The nanobody covers a patch of an EthD domain-containing protein made up of helices, a loop and the adjoining strand. The patch is largely nonpolar, with polar and charged side chains along the helices.

Target sequence: MTATYTNLYPREAEFNGNYYVNTHMALAAELLGPSVLVSWELYRLPDDAPFSYEIAVTWASAEARQRALESDAGQTLARDVVNFSRMPPIVMLRRPLACGGP

Starting nanobody: QVQLVESGGGLVQAGGSLRLSCAASGATIEGLSMTWFRQAPGKEREFVAAVVGGFDITTYLPSVKGRFTISRDNAKNTVYLQMSSLKPEDTAVYYCGGNYWFGAYLEEDIKYWGQGTQVTVSS

A model of the two together, with the target as the first chain:
Amino acid sequence: MTATYTNLYPREAEFNGNYYVNTHMALAAELLGPSVLVSWELYRLPDDAPFSYEIAVTWASAEARQRALESDAGQTLARDVVNFSRMPPIVMLRRPLACGGP
Amino acid sequence: QVQLVESGGGLVQAGGSLRLSCAASGATIEGLSMTWFRQAPGKEREFVAAVVGGFDITTYLPSVKGRFTISRDNAKNTVYLQMSSLKPEDTAVYYCGGNYWFGAYLEEDIKYWGQGTQVTVSS
Repeated sequence: MTATYTNLYPREAEFNGNYYVNTHMALAAELLGPSVLVSWELYRLPDDAPFSYEIAVTWASAEARQRALESDAGQTLARDVVNFSRMPPIVMLRRPLACGGP
Repeated sequence: QVQLVESGGGLVQAGGSLRLSCAASGATIEGLSMTWFRQAPGKEREFVAAVVGGFDITTYLPSVKGRFTISRDNAKNTVYLQMSSLKPEDTAVYYCGGNYWFGAYLEEDIKYWGQGTQVTVSS
């Protein structure tokens, strides 16, 4: 079962969205592949929010994410974070509770 | 395999100080986010302090901020929790927890746990 994590970057992080999209996530796709890293969505948050950006990252599973974090590829990606952010993200697993619509 | 071992707990009078240690093996602490949790009898385990892997960023439970300091010694592969101005309500088993890189604020994010060390603060 897939697992989606919310990554929130504080306003103080001075998040570089262009680097993130064009460099960091291209590297992530290369190193991890679609069988591990399923998808990601970048959101800009309101100017008065304590966080400036959210990335929703969907992994093949929580276990696949853990193996990635422990791998050389995952450590390479973690070291790259300083190239687009002055602060680490706050990372939280989303637990789906409900959905709806008209 | 990452292993974490806590030490330094004990009995201390209110207003006193203790330093807890969390020695890591199987990984360098540079690559780990390391978090202290505590659990008092009959209560849920609660976050106390964290230091994030790869960054020089620390976070504290508000009630301990200014009294507790988390730090790391890369040469000894050890994380410390310096506790000062201790209060009876700080009495708990203190656990060291960790995971690679980012975000170990929630108990559910912790992959590696130590055995715990008892801190008892007498009035």

Initially, Val52, Phe55 and Ile57 of CDR2 gather around target Pro88. In CDR3, Tyr100, Trp101 and Phe102 lie along the helices, Tyr105 meets target Ile90, and Asn99 and Tyr112 hydrogen bond to target Gln66 and Glu70, respectively. All structures and binding changes here are computed predictions, not measurements. Each trial mutates the parent, the best nanobody so far.

## Trial 1

Phe55 to Val, Ile57 to Trp and Tyr112 to Glu are predicted to weaken binding. The variant cannot be placed reliably, so its contacts are unknown. Valine probably covers less of the surface around target Val81 and Met87, while glutamate would bring a like charge to target Glu70.

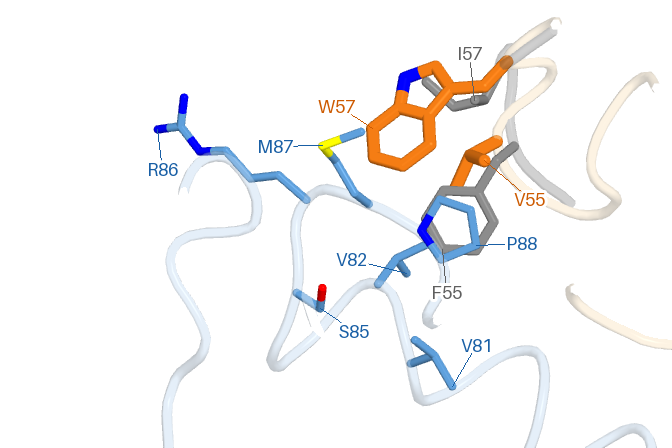
Ile57 to Trp and Phe55 to Val overlaid on the parent's pose, with old side chains gray, new ones orange and target residues, including Val81, Met87 and Pro88, blue. Here and below, any dashes link polar atoms that lie close in one sampled model; the text follows the consensus of the predictions, so the two can differ.

## Trial 2

With Gly54 to Phe and Asp109 to Tyr, predicted binding is improved, and both are kept. Neither position had a steady partner before. Now Phe54 rests against target Ala78 and Arg79, while Tyr109 touches target Met92 and hydrogen bonds to the Leu93 backbone. Either ring may help by burying more surface.

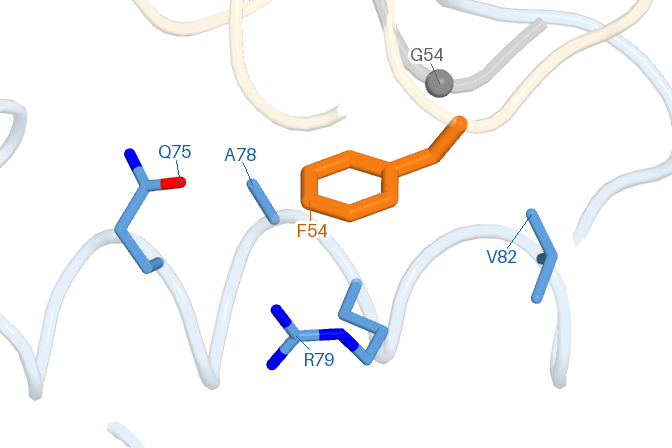
Gly54 to Phe beside target Ala78 and Arg79.

## Trial 3

Ile57 to Tyr, Tyr100 to Phe and Lys111 to Arg are favored by the calculation and carried forward. Tyr57 adds target Met87 to the existing Pro88 contact, a plausible benefit of a larger side chain. Phe100 retains target Leu69, Glu70 and Gln75 without the hydroxyl, and Arg111 preserves a salt bridge to target Glu70.

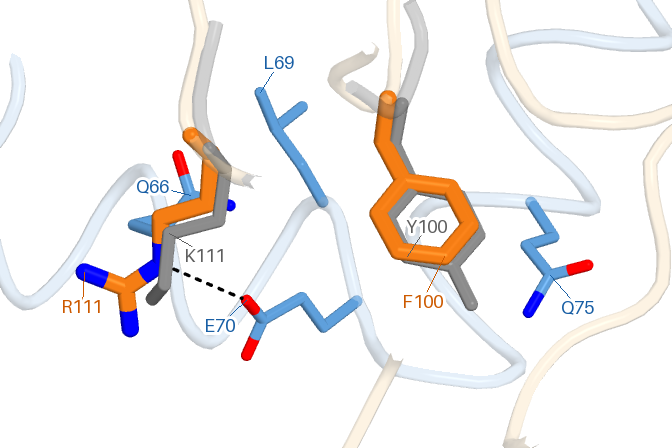
Tyr100 to Phe and Lys111 to Arg with target Gln66, Leu69, Glu70 and Gln75.

## Trial 4

Tyr105 to Val with Tyr112 to Arg greatly reduces predicted binding. In the parent, these tyrosines hydrogen bond to the target's Val91 backbone and Glu70, respectively. Arginine could in principle pair with that glutamate, but no dependable binding mode emerges, suggesting that opposite charge alone is not enough here.

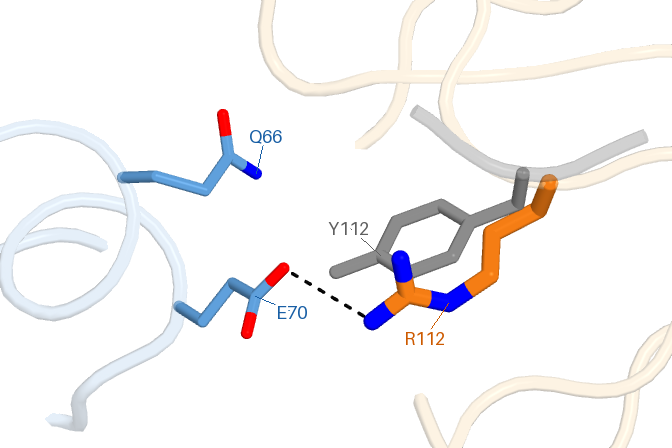
Tyr112 to Arg near target Gln66 and Glu70.

## Trial 5

Phe54 to Val and Phe100 to Leu are strongly disfavored by the calculation, and the nanobody's placement becomes uncertain. Both replacements remain hydrophobic, but may lack the breadth of the rings that covered target Ala78 and Arg79 on one side and Leu69, Glu70 and Gln75 on the other.

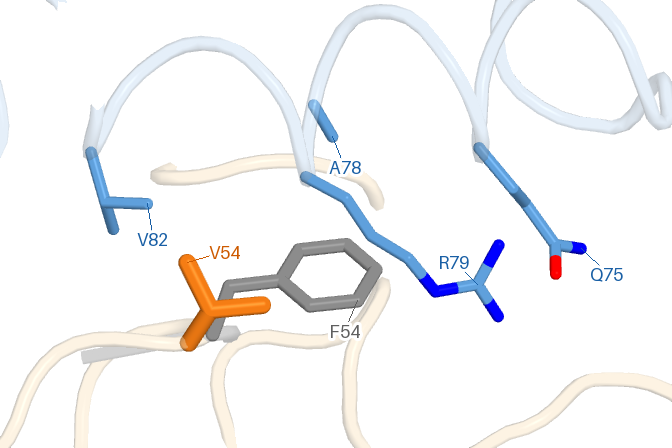
Phe54 to Val beside target Ala78 and Arg79.

## Trial 6

After Phe55 to Leu and Tyr105 to Asp, predicted binding is reduced. Leu55 keeps the nonpolar partners of the ring but no longer reaches target Arg86, and Asp105 gives up the bond to the target's Val91 backbone. Contacts also shift at nanobody Trp101 and Phe102, so the cost may be spread over both loops.

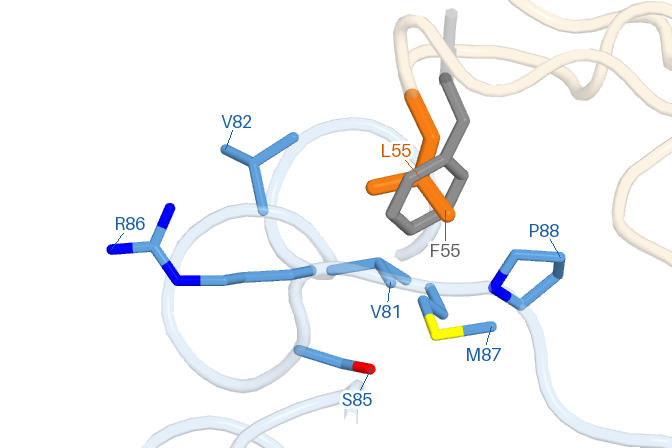
Phe55 to Leu among target Val81, Val82, Arg86, Met87 and Pro88.

## Trial 7

Phe55 to Ile, Phe100 to His and Trp101 to Glu are predicted to weaken binding sharply. Ile55 loses target Val82 and Arg86, and His100 loses target Gln75. Glu101 forms a salt bridge with target Arg65 but abandons the tryptophan's nonpolar partners, target Leu69, Leu77, Ala78, Val81 and Val91. Nanobody Asn99 and Tyr109 also lose their hydrogen bonds. The new charge pair apparently cannot repay these losses.

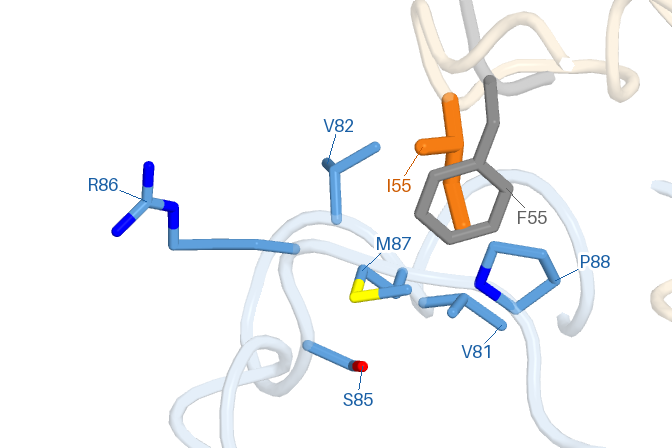
Phe55 to Ile with target Val81, Val82, Arg86, Met87 and Pro88.

## Trial 8

Combining Phe54 to Glu with Trp101 to Tyr leaves predicted binding much reduced, with no trustworthy complex to inspect. Glutamate might attract target Arg79 but is a poor cover for neighboring Ala78. Tyrosine may also fail to reproduce the tryptophan's packing and its hydrogen bond to target Asn7.

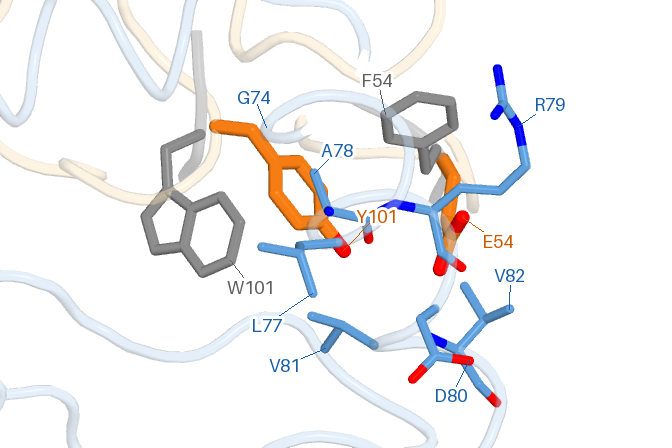
Trp101 to Tyr and Phe54 to Glu overlaid on the parent's pose, near target Leu77, Ala78, Arg79 and Val81.

## Trial 9

Asn99 to Gln and Trp101 to Met leave predicted binding essentially unchanged, and the parent stays. Gln99 drops the hydrogen bond to target Gln66, and Met101 keeps only target Leu69 and Ala78. Gains along the strand may compensate: nanobody Ala104 pairs backbone to backbone with target Val91, and nanobody Tyr105 meets target Ile90.

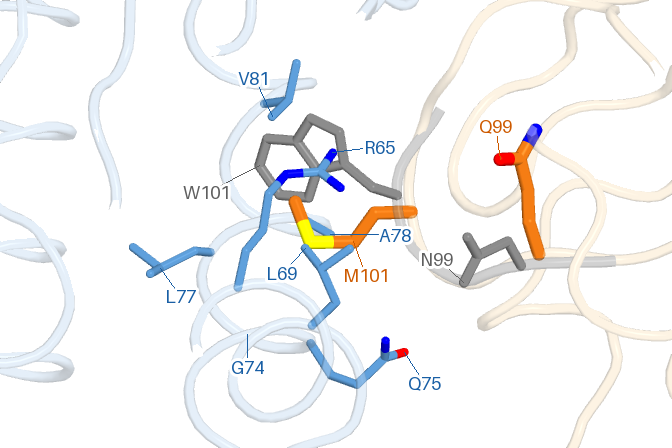
Trp101 to Met and Asn99 to Gln with target Arg65, Leu69 and Ala78.

## Trial 10

Tyr105 to Trp and Tyr112 to Ser are heavily disfavored by the calculation. Trp105 leans on target Ile90 instead of bonding to the Val91 backbone, and Ser112 seems too short to reach target Glu70. The added bulk appears not to replace those hydrogen bonds.

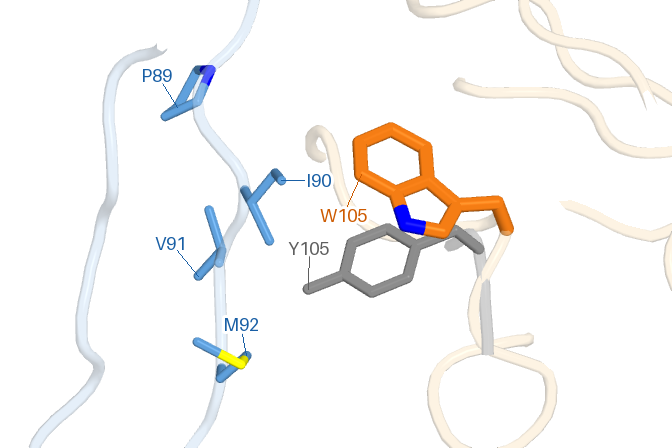
Tyr105 to Trp alongside target Pro89, Ile90, Val91 and Met92.

## Trial 11

With Phe54 to Gly and Gly103 to Pro, predicted binding falls steeply, and the model finds no reliable arrangement. The reversion removes the ring over target Ala78 and Arg79. The starting design docked with Gly54, however, so proline may contribute by constraining CDR3 where it grazes target Val91.

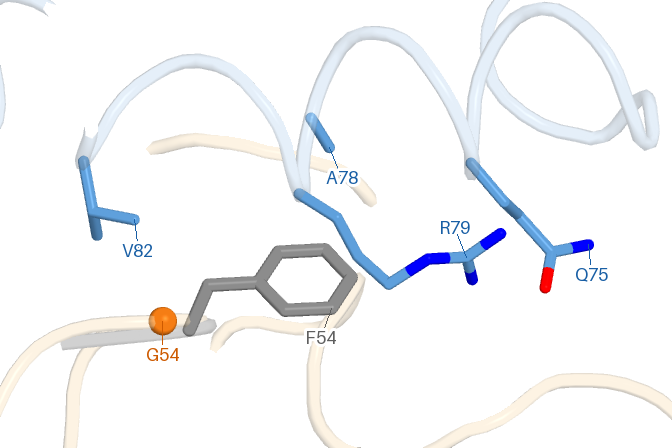
Phe54 to Gly beside target Ala78 and Arg79.

## Trial 12

Trp101 to Gly, Gly103 to Gln and Tyr105 to Arg are predicted to strengthen binding greatly, giving a new parent. Gln103 lies against target Val91 and hydrogen bonds to both its backbone and target Arg65. Gly101 only brushes target Leu69, Arg105 has no steady partner, and nanobody Tyr109 lets go of the strand. Removing the tryptophan may give the loop room to seat the glutamine, whose amide can both donate and accept hydrogen bonds, though no mutation is tested alone.

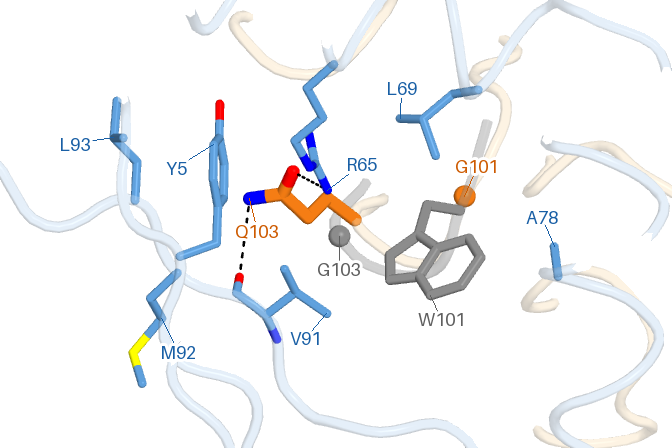
Trp101 to Gly and Gly103 to Gln with target Arg65, Leu69 and Val91.

## Trial 13

Phe55 to Asp, Phe100 to Val and Gln103 to Glu are predicted to weaken binding severely. The modelled complex is too uncertain to read. Aspartate would put charge against the target's Val81 and Met87, valine offers less surface to target Leu69, and glutamate cannot donate a side-chain hydrogen bond to the target's Val91 backbone.

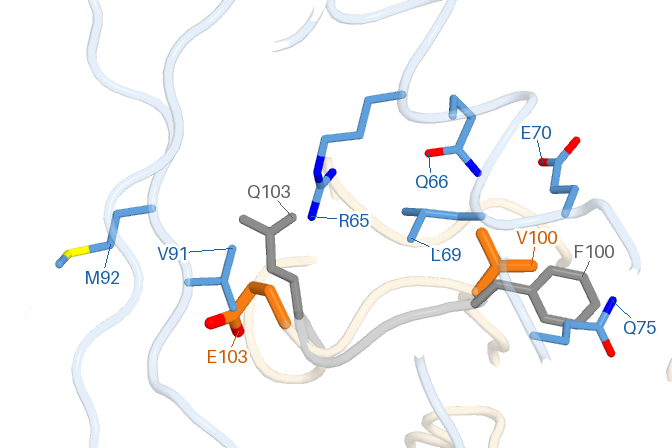
Gln103 to Glu and Phe100 to Val overlaid on the parent's pose, near target Arg65, Leu69 and Val91.

## Trial 14

Ile29 to Val in CDR1 and Ala104 to Tyr in CDR3 improve predicted binding and are retained. Neither position touches the target steadily before or after, and nanobody Phe102 loses its contact with target Val91. The contacts do not explain this gain.

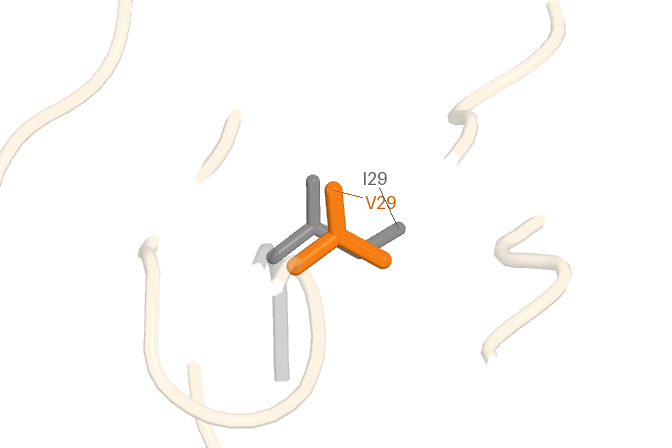
Ile29 to Val, with no target residue close enough to draw.

## Trial 15

Asn99 to Thr, Phe100 to Tyr and Gln103 to Asn are disfavored by the calculation. Tyr100 and Asn103 keep their predecessors' contacts. The clearest change is at target Gln66, which loses both the hydrogen bond from nanobody position 99 and its contact with nanobody Arg111, possibly accounting for the decline.

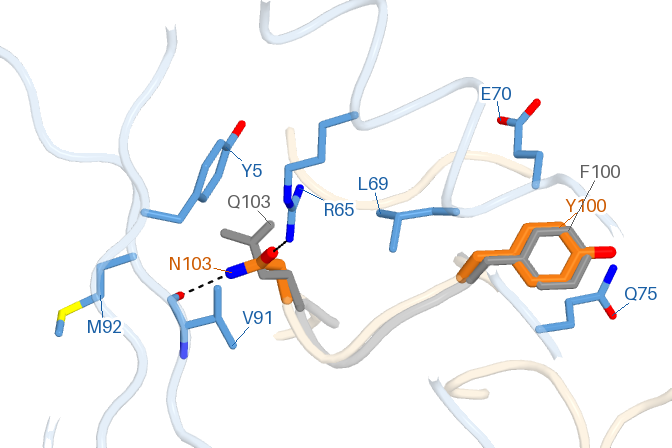
Gln103 to Asn and Phe100 to Tyr with target Arg65, Leu69, Glu70 and Val91.

## Trial 16

For Phe54 to Trp and Tyr57 to Lys, predicted binding is about unchanged, so neither is adopted. Trp54 still covers target Ala78 and Arg79, suggesting room for a larger ring. Lys57 keeps target Pro88 but not Met87, and the salt bridge between nanobody Glu30 and target Arg79 disappears. Opposing effects may cancel.

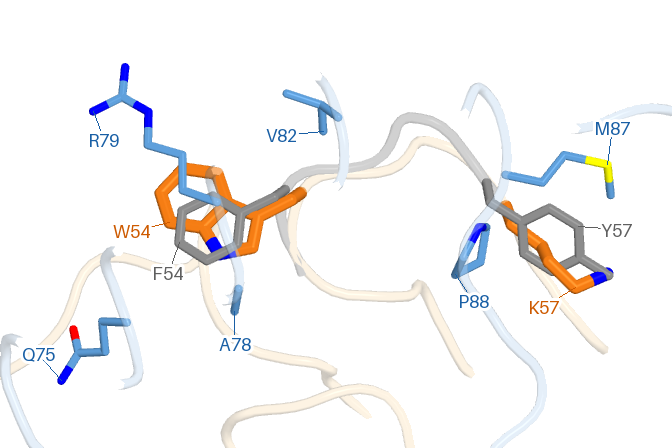
Phe54 to Trp and Tyr57 to Lys with target Ala78, Arg79, Met87 and Pro88.

## The resulting design

The best design comes from trial 14 and is predicted to bind far better than the start, with a confidently modelled interface. It accumulates the mutations of trials 2, 3, 12 and 14.

Final nanobody: QVQLVESGGGLVQAGGSLRLSCAASGATVEGLSMTWFRQAPGKEREFVAAVVGFFDYTTYLPSVKGRFTISRDNAKNTVYLQMSSLKPEDTAVYYCGGNFGFQYRLEEYIRYWGQGTQVTVSS

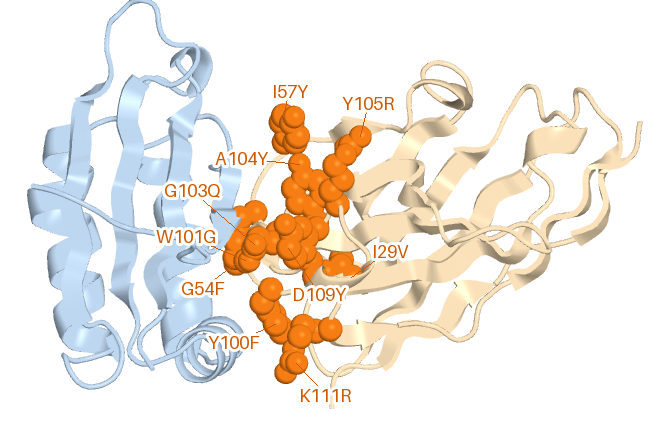
The final complex, with the target pale blue, the nanobody pale orange and side chains that differ from the start as orange spheres.

## What this target wants

Because mutations always come in groups, preferences at single positions are inferences. The predictions favor aromatic rings at nanobody position 54 over target Ala78 and Arg79, at 55 between target Val81 and Pro88, and at 100 against target Leu69. Phenylalanine serves at all three, supported by nanobody Tyr57 on the target loop and Phe102 near target Val81.

They also favor well-placed polar partners: nanobody Gln103 for target Arg65 and the Val91 backbone, nanobody Asn99 for target Gln66, and nanobody Arg111 and Tyr112 for target Glu70. Trp101 and Tyr105 of the nanobody appear dispensable in the combination that introduces Gln103, despite their earlier contacts.

The predictions argue against aliphatic or acidic replacements at 54 and 55, smaller side chains at 100, proline or glutamate at 103, and replacing Tyr112.